# Antibody substitutions against dUTP diphosphatase

The target is dUTP diphosphatase from Clostridiaceae.

Target sequence: MKIRIKYFDGAVRLKKIAKGNWIDVYSNKDVFVKEGERAMIPLGFALELPAGWEAHLAPRSSTFKTWGIIQTNSVGVVDDTYIGDEDQWHMPVYCLQSKDEDSSEGKGTWVRKGDKIGQFRIMEVMPSIEFEEVESFGNANRGGFGTTGKN

Starting antibody Fv, numbered sequentially along each chain: VH: QVQLVQSGAEVKKPGASVKVSCKASGYTFTSPYIHWVRQAPGQGLEWMGTISLDYNYTNYAQKFQGRVSMTRDTSTSTVYMELSSLRYEDTAVYYCARPDLSGLFSNVMSGHGGFAYWGQGTLVTVSS VL: QSVLTQPASVSGSPGQSITISCTGTSSDFDDRYRVSWYQQHPGKAPKLMIYEDSKRSSGVSSRFSGSKSGNTASLTISGLQAEDEADYYCFSTLIGSQRVFGGGTKLTVL

The predicted pose of the binder on its target:
Amino acid sequence: MKIRIKYFDGAVRLKKIAKGNWIDVYSNKDVFVKEGERAMIPLGFALELPAGWEAHLAPRSSTFKTWGIIQTNSVGVVDDTYIGDEDQWHMPVYCLQSKDEDSSEGKGTWVRKGDKIGQFRIMEVMPSIEFEEVESFGNANRGGFGTTGKN
Amino acid sequence: QVQLVQSGAEVKKPGASVKVSCKASGYTFTSPYIHWVRQAPGQGLEWMGTISLDYNYTNYAQKFQGRVSMTRDTSTSTVYMELSSLRYEDTAVYYCARPDLSGLFSNVMSGHGGFAYWGQGTLVTVSS
Amino acid sequence: QSVLTQPASVSGSPGQSITISCTGTSSDFDDRYRVSWYQQHPGKAPKLMIYEDSKRSSGVSSRFSGSKSGNTASLTISGLQAEDEADYYCFSTLIGSQRVFGGGTKLTVL
């Protein structure tokens, strides 16, 4: 599958390394995130998702340890309407733990241009679903939350 | 508070150029893009183009390509719109406008948030 | 003339509902482009009412609603009031990242 990508000035180019791995994303700007405050970190690219596809943006396992930031929307969803030349991706963050207490900006953390702060994958959108309400499935109960034995 | 403050009214002769400034302040969770929109007396709104405060990017409406130039001063958070080879029909109020990202903060997508913030407008009169 | 077509004027009586249409061509305006709506009183800058087809801007009365189907967007004002008398503009992005306002609709409250 080929997907068209547009980079903003100075952006780190993205690379899909191996099948199944998420794609690392990088800050495109030096941003100071004050402790207890939110920020939008520009990621330096726009992506032309095919119709019927979406993307899921998440932190890396090291994101909090390194910068003390959490992603405020848990998992960021980018749908197939966010495909314009000006539709730069951002990572919305909150600084929970300062990593830079001596900054001229006060307590917080610096996210520097080129910092590998997140990752994403793409997948097909959910199929159309219609719920059929029933009173019973007719299946046996599995049990499990305190009703099954150990081993 | 997000504010957009524009330069004062101008009177120009046909064939001259005009340069209108727009200073942004109170910027926290707003789009880096500032748009220019004009309105001739008794007429509708007309999009002229956009410029980014954050990086080197402009996008001009086809109608104004070749006559409009947008520049920025990042140290003062100010953008400029210059319209050259002025004609009588360029008489209009010129607005700068800016999308709001804060309503979309919970999503990766900044969305198509619409112009939440407008400057006060700058009247440009082209007369001989 | 604008690629986005609005009626030149609409009118209604206080308490009624009115709808303003905004129609683009299918070649320049598809379902993935979002529409916003602006209200403008004489001598004032436009005010954002609706964005992303149907979302109300902060502080906008629930009497205002937006929808979009195919290449037509609609702004509906229920419970019409005298202060709703203004010009209304739709706005969207076209193919090639060009932006356009509709021609505008003058709403008269009788």

All structures and effects described here are computed predictions, with no binding measurements behind them.

## Step 1: VH V108R

Problem: What happens when V108R puts a long, positive side chain in CDR-H3?

Solution: Computed binding goes up, and the substitution enters the parent sequence. Valine rests against target L57, G76 and V78, whereas arginine touches target V77 and forms a salt bridge with D79. VH S110 loses its hydrogen bonds to target Y82, but VH N107 and M109 gain backbone pairing with the target. Both charge and pairing may contribute.

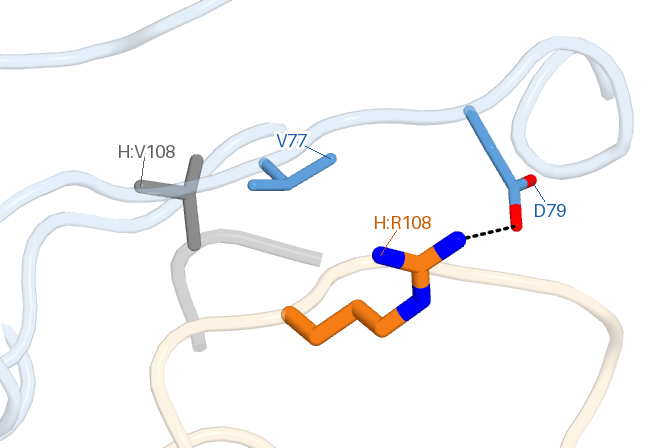
VH V108R near target V77 and D79, with the old binder overlaid on the new pose, the old side chain gray, the new orange and target residues blue. Each close-up shows one of several predicted models, with close polar atoms joined by dashes; the discussion ignores those that don't recur across predictions.

## Step 2: VH Y57T

Problem: How does Y57T, which keeps a hydroxyl but removes a ring, affect CDR-H2?

Solution: The variant is predicted to bind worse. Tyrosine lies against target D85 and E86 and hydrogen-bonds to E86. Threonine may be too short to do so, though its placement is uncertain.

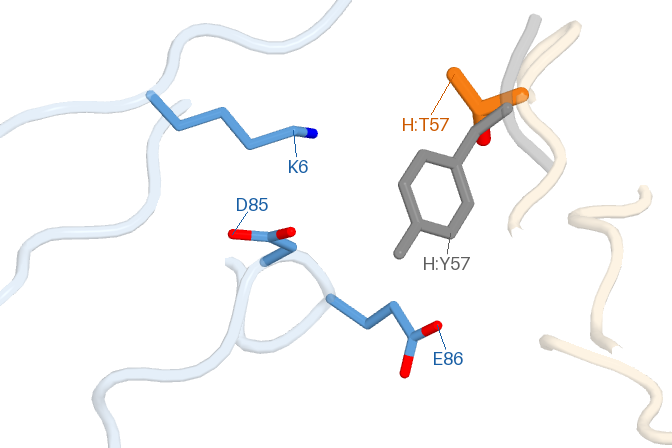
VH Y57T beside target K6, D85 and E86.

## Step 3: VH Y55L

Problem: What does Y55L, an aromatic-to-aliphatic change in CDR-H2, do?

Solution: Computed binding goes down. Tyrosine meets target F8, and leucine may be a poorer partner for that ring. No reliable pose emerges to confirm this.

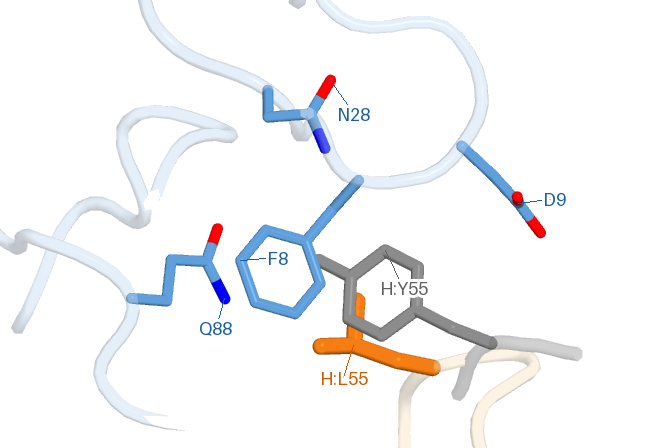
VH Y55L beside target F8, D9, N28 and Q88.

## Step 4: VH Y55G

Problem: What if Y55G removes this side chain altogether?

Solution: The predicted loss is large. The variant cannot be placed with confidence, but glycine offers target F8 no side chain and may also loosen the loop.

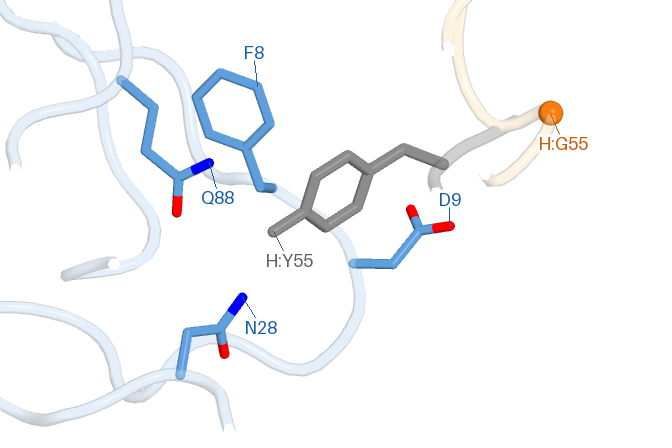
VH Y55G overlaid on the earlier pose, near target F8, D9, N28 and Q88.

## Step 5: VH N56K

Problem: How does CDR-H2 respond to the positive charge of N56K?

Solution: Computed binding stays about level, and the parent sequence keeps asparagine. Its backbone hydrogen bond to target D9 gives way to a glancing contact. Gains elsewhere, including a salt bridge between VH D54 and target K29, may compensate.

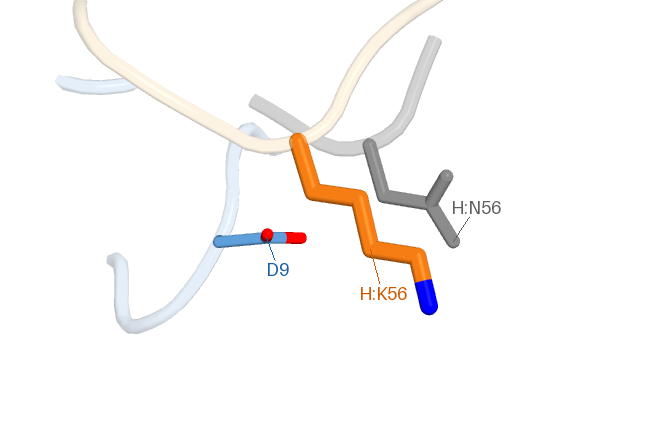
VH N56K beside target D9.

## Step 6: VH Y33F

Problem: What follows when Y33F removes a hydroxyl from CDR-H1?

Solution: This is a predicted gain and is carried forward. The ring gives up a hydrogen bond to the backbone of target E86, but stays against that residue and now meets F8 too. VH Y55 adds contacts with target N28 and Q88, and VH Y57 with target K6. Closer aromatic packing plausibly outweighs the lost bond.

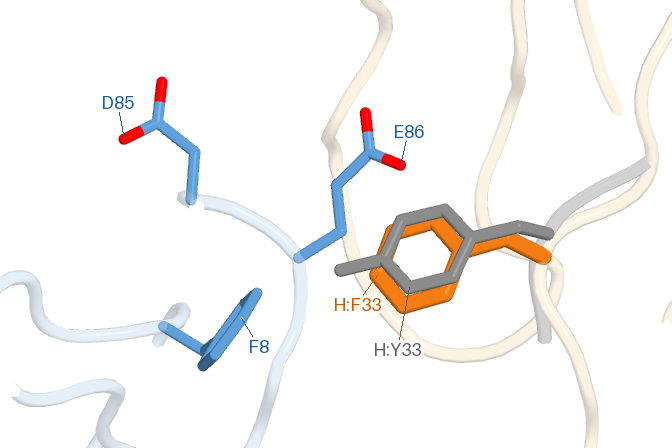
VH Y33F beside target F8, D85 and E86.

## Step 7: VH Y57N

Problem: How does Y57N, placing a small amide in CDR-H2, fare?

Solution: Computed binding drops sharply. Tyrosine now touches target K6 as well as bonding to E86. The new geometry is uncertain, but asparagine, like threonine, probably lacks the ring's reach and surface.

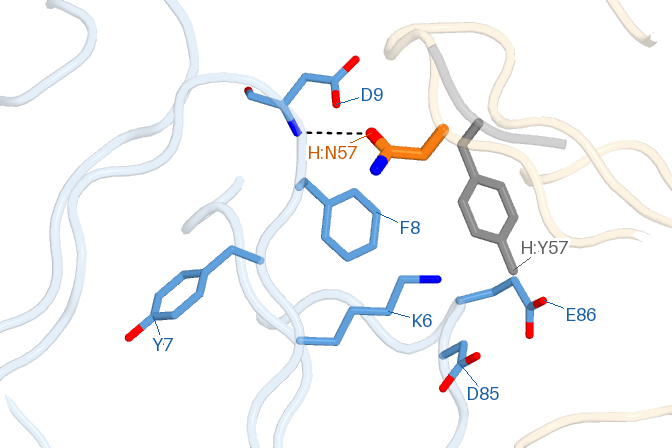
VH Y57N among target residues including K6, D85 and E86.

## Step 8: VH Y55D

Problem: What does a negative charge from Y55D do in CDR-H2?

Solution: The design is predicted to bind far worse. Tyrosine nestles against target F8, D9 and Q88 and hydrogen-bonds to N28 and Q88. Aspartate would shed much of that surface and might repel D9, though no dependable structure shows this.

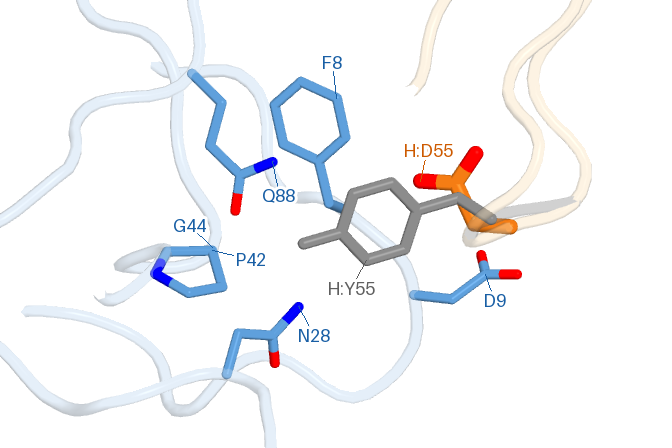
VH Y55D near target F8, D9, N28 and Q88.

## Step 9: VH G113W

Problem: What happens when G113W adds a bulky ring system to CDR-H3?

Solution: Computed binding rises, and tryptophan joins the parent sequence. Glycine has no lasting target contact, and tryptophan only grazes target Y82. Some contacts even disappear, including that of VH R108 with target V77. The contacts do not explain this gain.

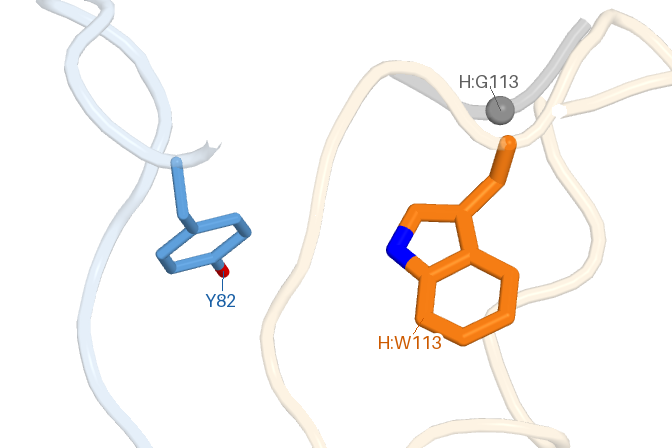
VH G113W beside target Y82.

## Step 10: VH Y55R

Problem: What does a positive charge from Y55R do in CDR-H2?

Solution: A large predicted loss follows. Arginine could in principle pair with target D9, but the model settles on no trustworthy arrangement. Charge apparently cannot replace tyrosine's fit against target F8 and its hydrogen bonds.

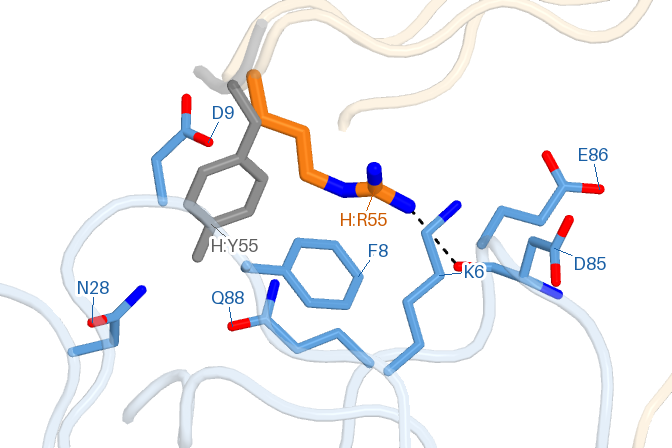
VH Y55R among target residues including F8, D9, N28 and Q88.

## Step 11: VH L104R

Problem: How does L104R, trading a hydrophobic side chain for a charged one, affect CDR-H3?

Solution: Computed binding falls steeply. Leucine sits against target M40 and H90, where burying a charge is probably costly. Where arginine would lie remains unresolved.

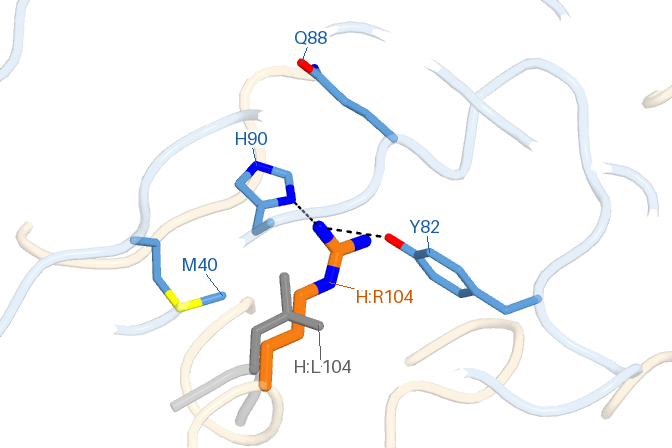
VH L104R beside target M40, Y82, Q88 and H90.

## Step 12: VH R108T

Problem: What if R108T makes this CDR-H3 residue short and neutral?

Solution: It is predicted to bind much worse. Threonine touches target V77 and D79 but cannot form the salt bridge, and VH N107 loses hydrogen bonds to target Q71, T72 and S74. Arginine's advantage over both valine and threonine suggests that the charge pair helps anchor the loop.

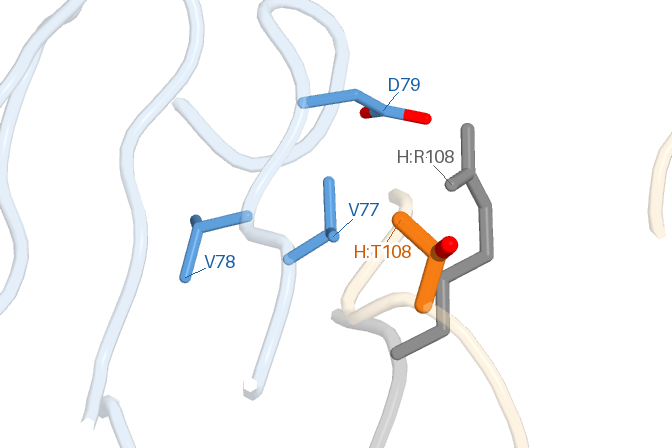
VH R108T beside target V77, V78 and D79.

## Step 13: VH Y55D

Problem: How does Y55D fare now that the parent sequence carries VH W113?

Solution: Computed binding goes down, though less steeply than in step 8. This time aspartate is modelled against target D9, supporting the idea of like-charge repulsion. Tyrosine's hydrogen bonds vanish, and VH F33 also loses touch with target F8.

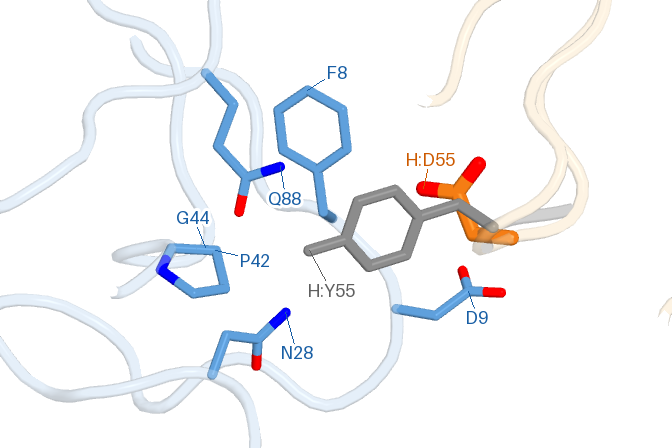
VH Y55D with target F8, D9, N28 and Q88.

## Step 14: VH N107F

Problem: What comes of N107F, an amide-to-aromatic change in CDR-H3?

Solution: The result is a predicted loss. Asparagine hydrogen-bonds to target Q71 and the backbone of T72, S74 and V75. Phenylalanine keeps the backbone pairing with target V77 but cannot reproduce that polar network. A new salt bridge from VH R108 to target E54 seems insufficient compensation.

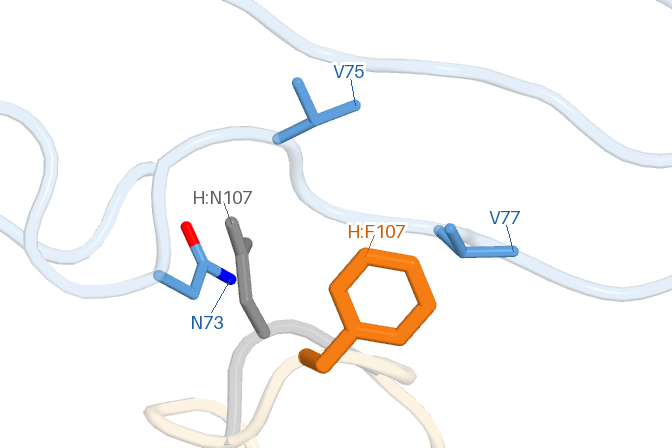
VH N107F near target N73, V75 and V77, with the old binder overlaid on the new pose.

## Step 15: VL S97G

Problem: What happens when S97G removes a small polar side chain from CDR-L3?

Solution: Predicted binding is essentially unchanged, and serine stays. Its hydrogen bond to the backbone of target D85 disappears without replacement, suggesting that this bond contributes little.

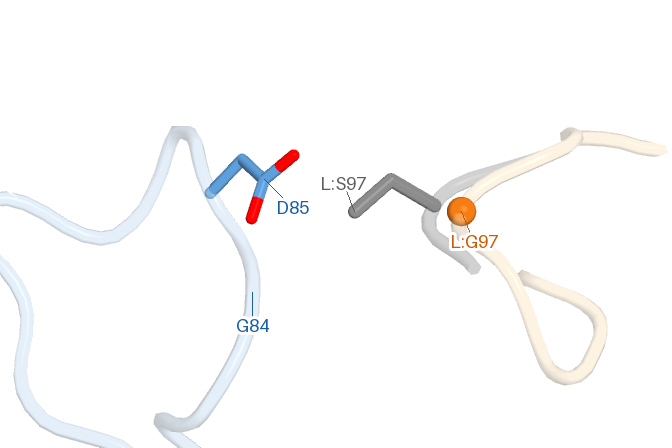
VL S97G beside target G84 and D85.

## Step 16: VH S31L

Problem: How does the hydrophobic bulk of S31L affect CDR-H1?

Solution: The variant is predicted to bind worse. Neither serine nor leucine touches the target consistently, so the contacts leave this loss unexplained.

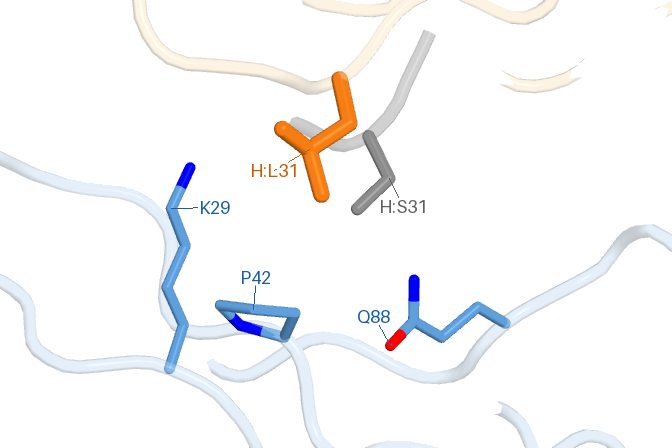
VH S31L with target K29, P42 and Q88.

## Step 17: VH F29L

Problem: What does F29L, a swap between hydrophobic residues in CDR-H1, do?

Solution: Computed binding goes down markedly. Phenylalanine only brushes target R38 and M40, and leucine still brushes M40. So small a difference hardly explains the loss, and the ring may instead support the loop's shape.

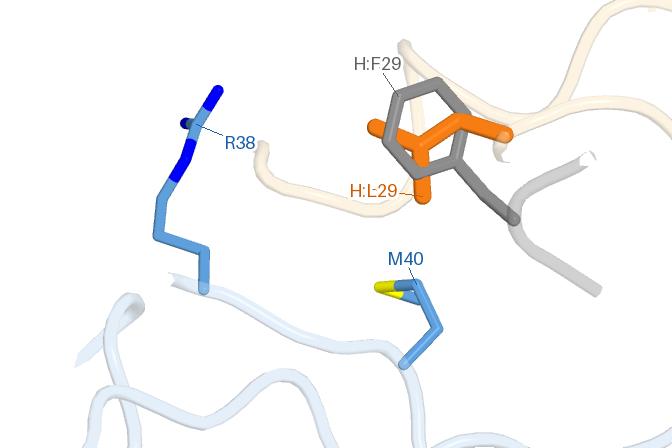
VH F29L beside target R38 and M40.

## The design with VH V108R, Y33F and G113W

The best design carries these three substitutions. It is predicted to bind far better than the start, with moderate confidence in the modelled interface.

Final sequence: VH: QVQLVQSGAEVKKPGASVKVSCKASGYTFTSPFIHWVRQAPGQGLEWMGTISLDYNYTNYAQKFQGRVSMTRDTSTSTVYMELSSLRYEDTAVYYCARPDLSGLFSNRMSGHWGFAYWGQGTLVTVSS VL: QSVLTQPASVSGSPGQSITISCTGTSSDFDDRYRVSWYQQHPGKAPKLMIYEDSKRSSGVSSRFSGSKSGNTASLTISGLQAEDEADYYCFSTLIGSQRVFGGGTKLTVL

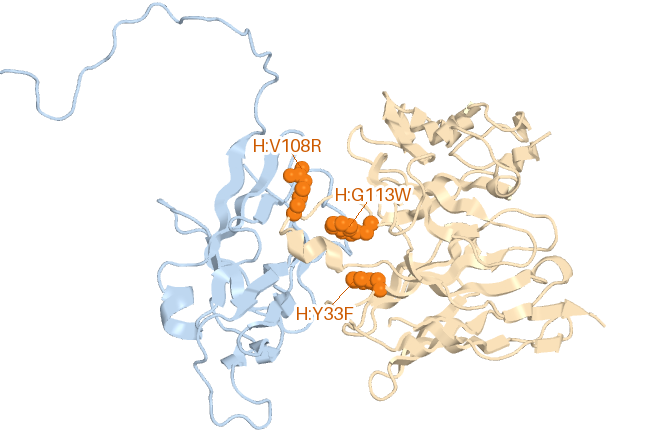
The final complex, with the target pale blue, the binder pale orange and the substituted side chains as orange spheres.

## What the predictions favor

In CDR-H3, the predictions favor backbone pairing of VH N107 and M109 with the target's V77 to D79 stretch. They prefer a hydrogen-bonding amide at VH 107 and arginine at VH 108, opposite target D79. Hydrophobic residues flank these: VH L104 and F105 cover target M40, while VH M109 lies against target V78, Y82, W89 and H90. Tryptophan is preferred to glycine at VH 113 for unclear reasons.

Around target F8 and E86, they favor aromatic rings: phenylalanine at VH 33 and tyrosines at VH 55 and 57, which both pack and hydrogen-bond. VH N59 and VL R99 give target E86 further polar partners, though neither is varied here.

The predictions argue against replacing those tyrosines with small or charged residues, putting arginine at VH 104, or giving up the polar interactions at VH 107 and 108. They also disfavor leucine at VH 29 and 31, a reminder that a position with little target contact is not necessarily free to change.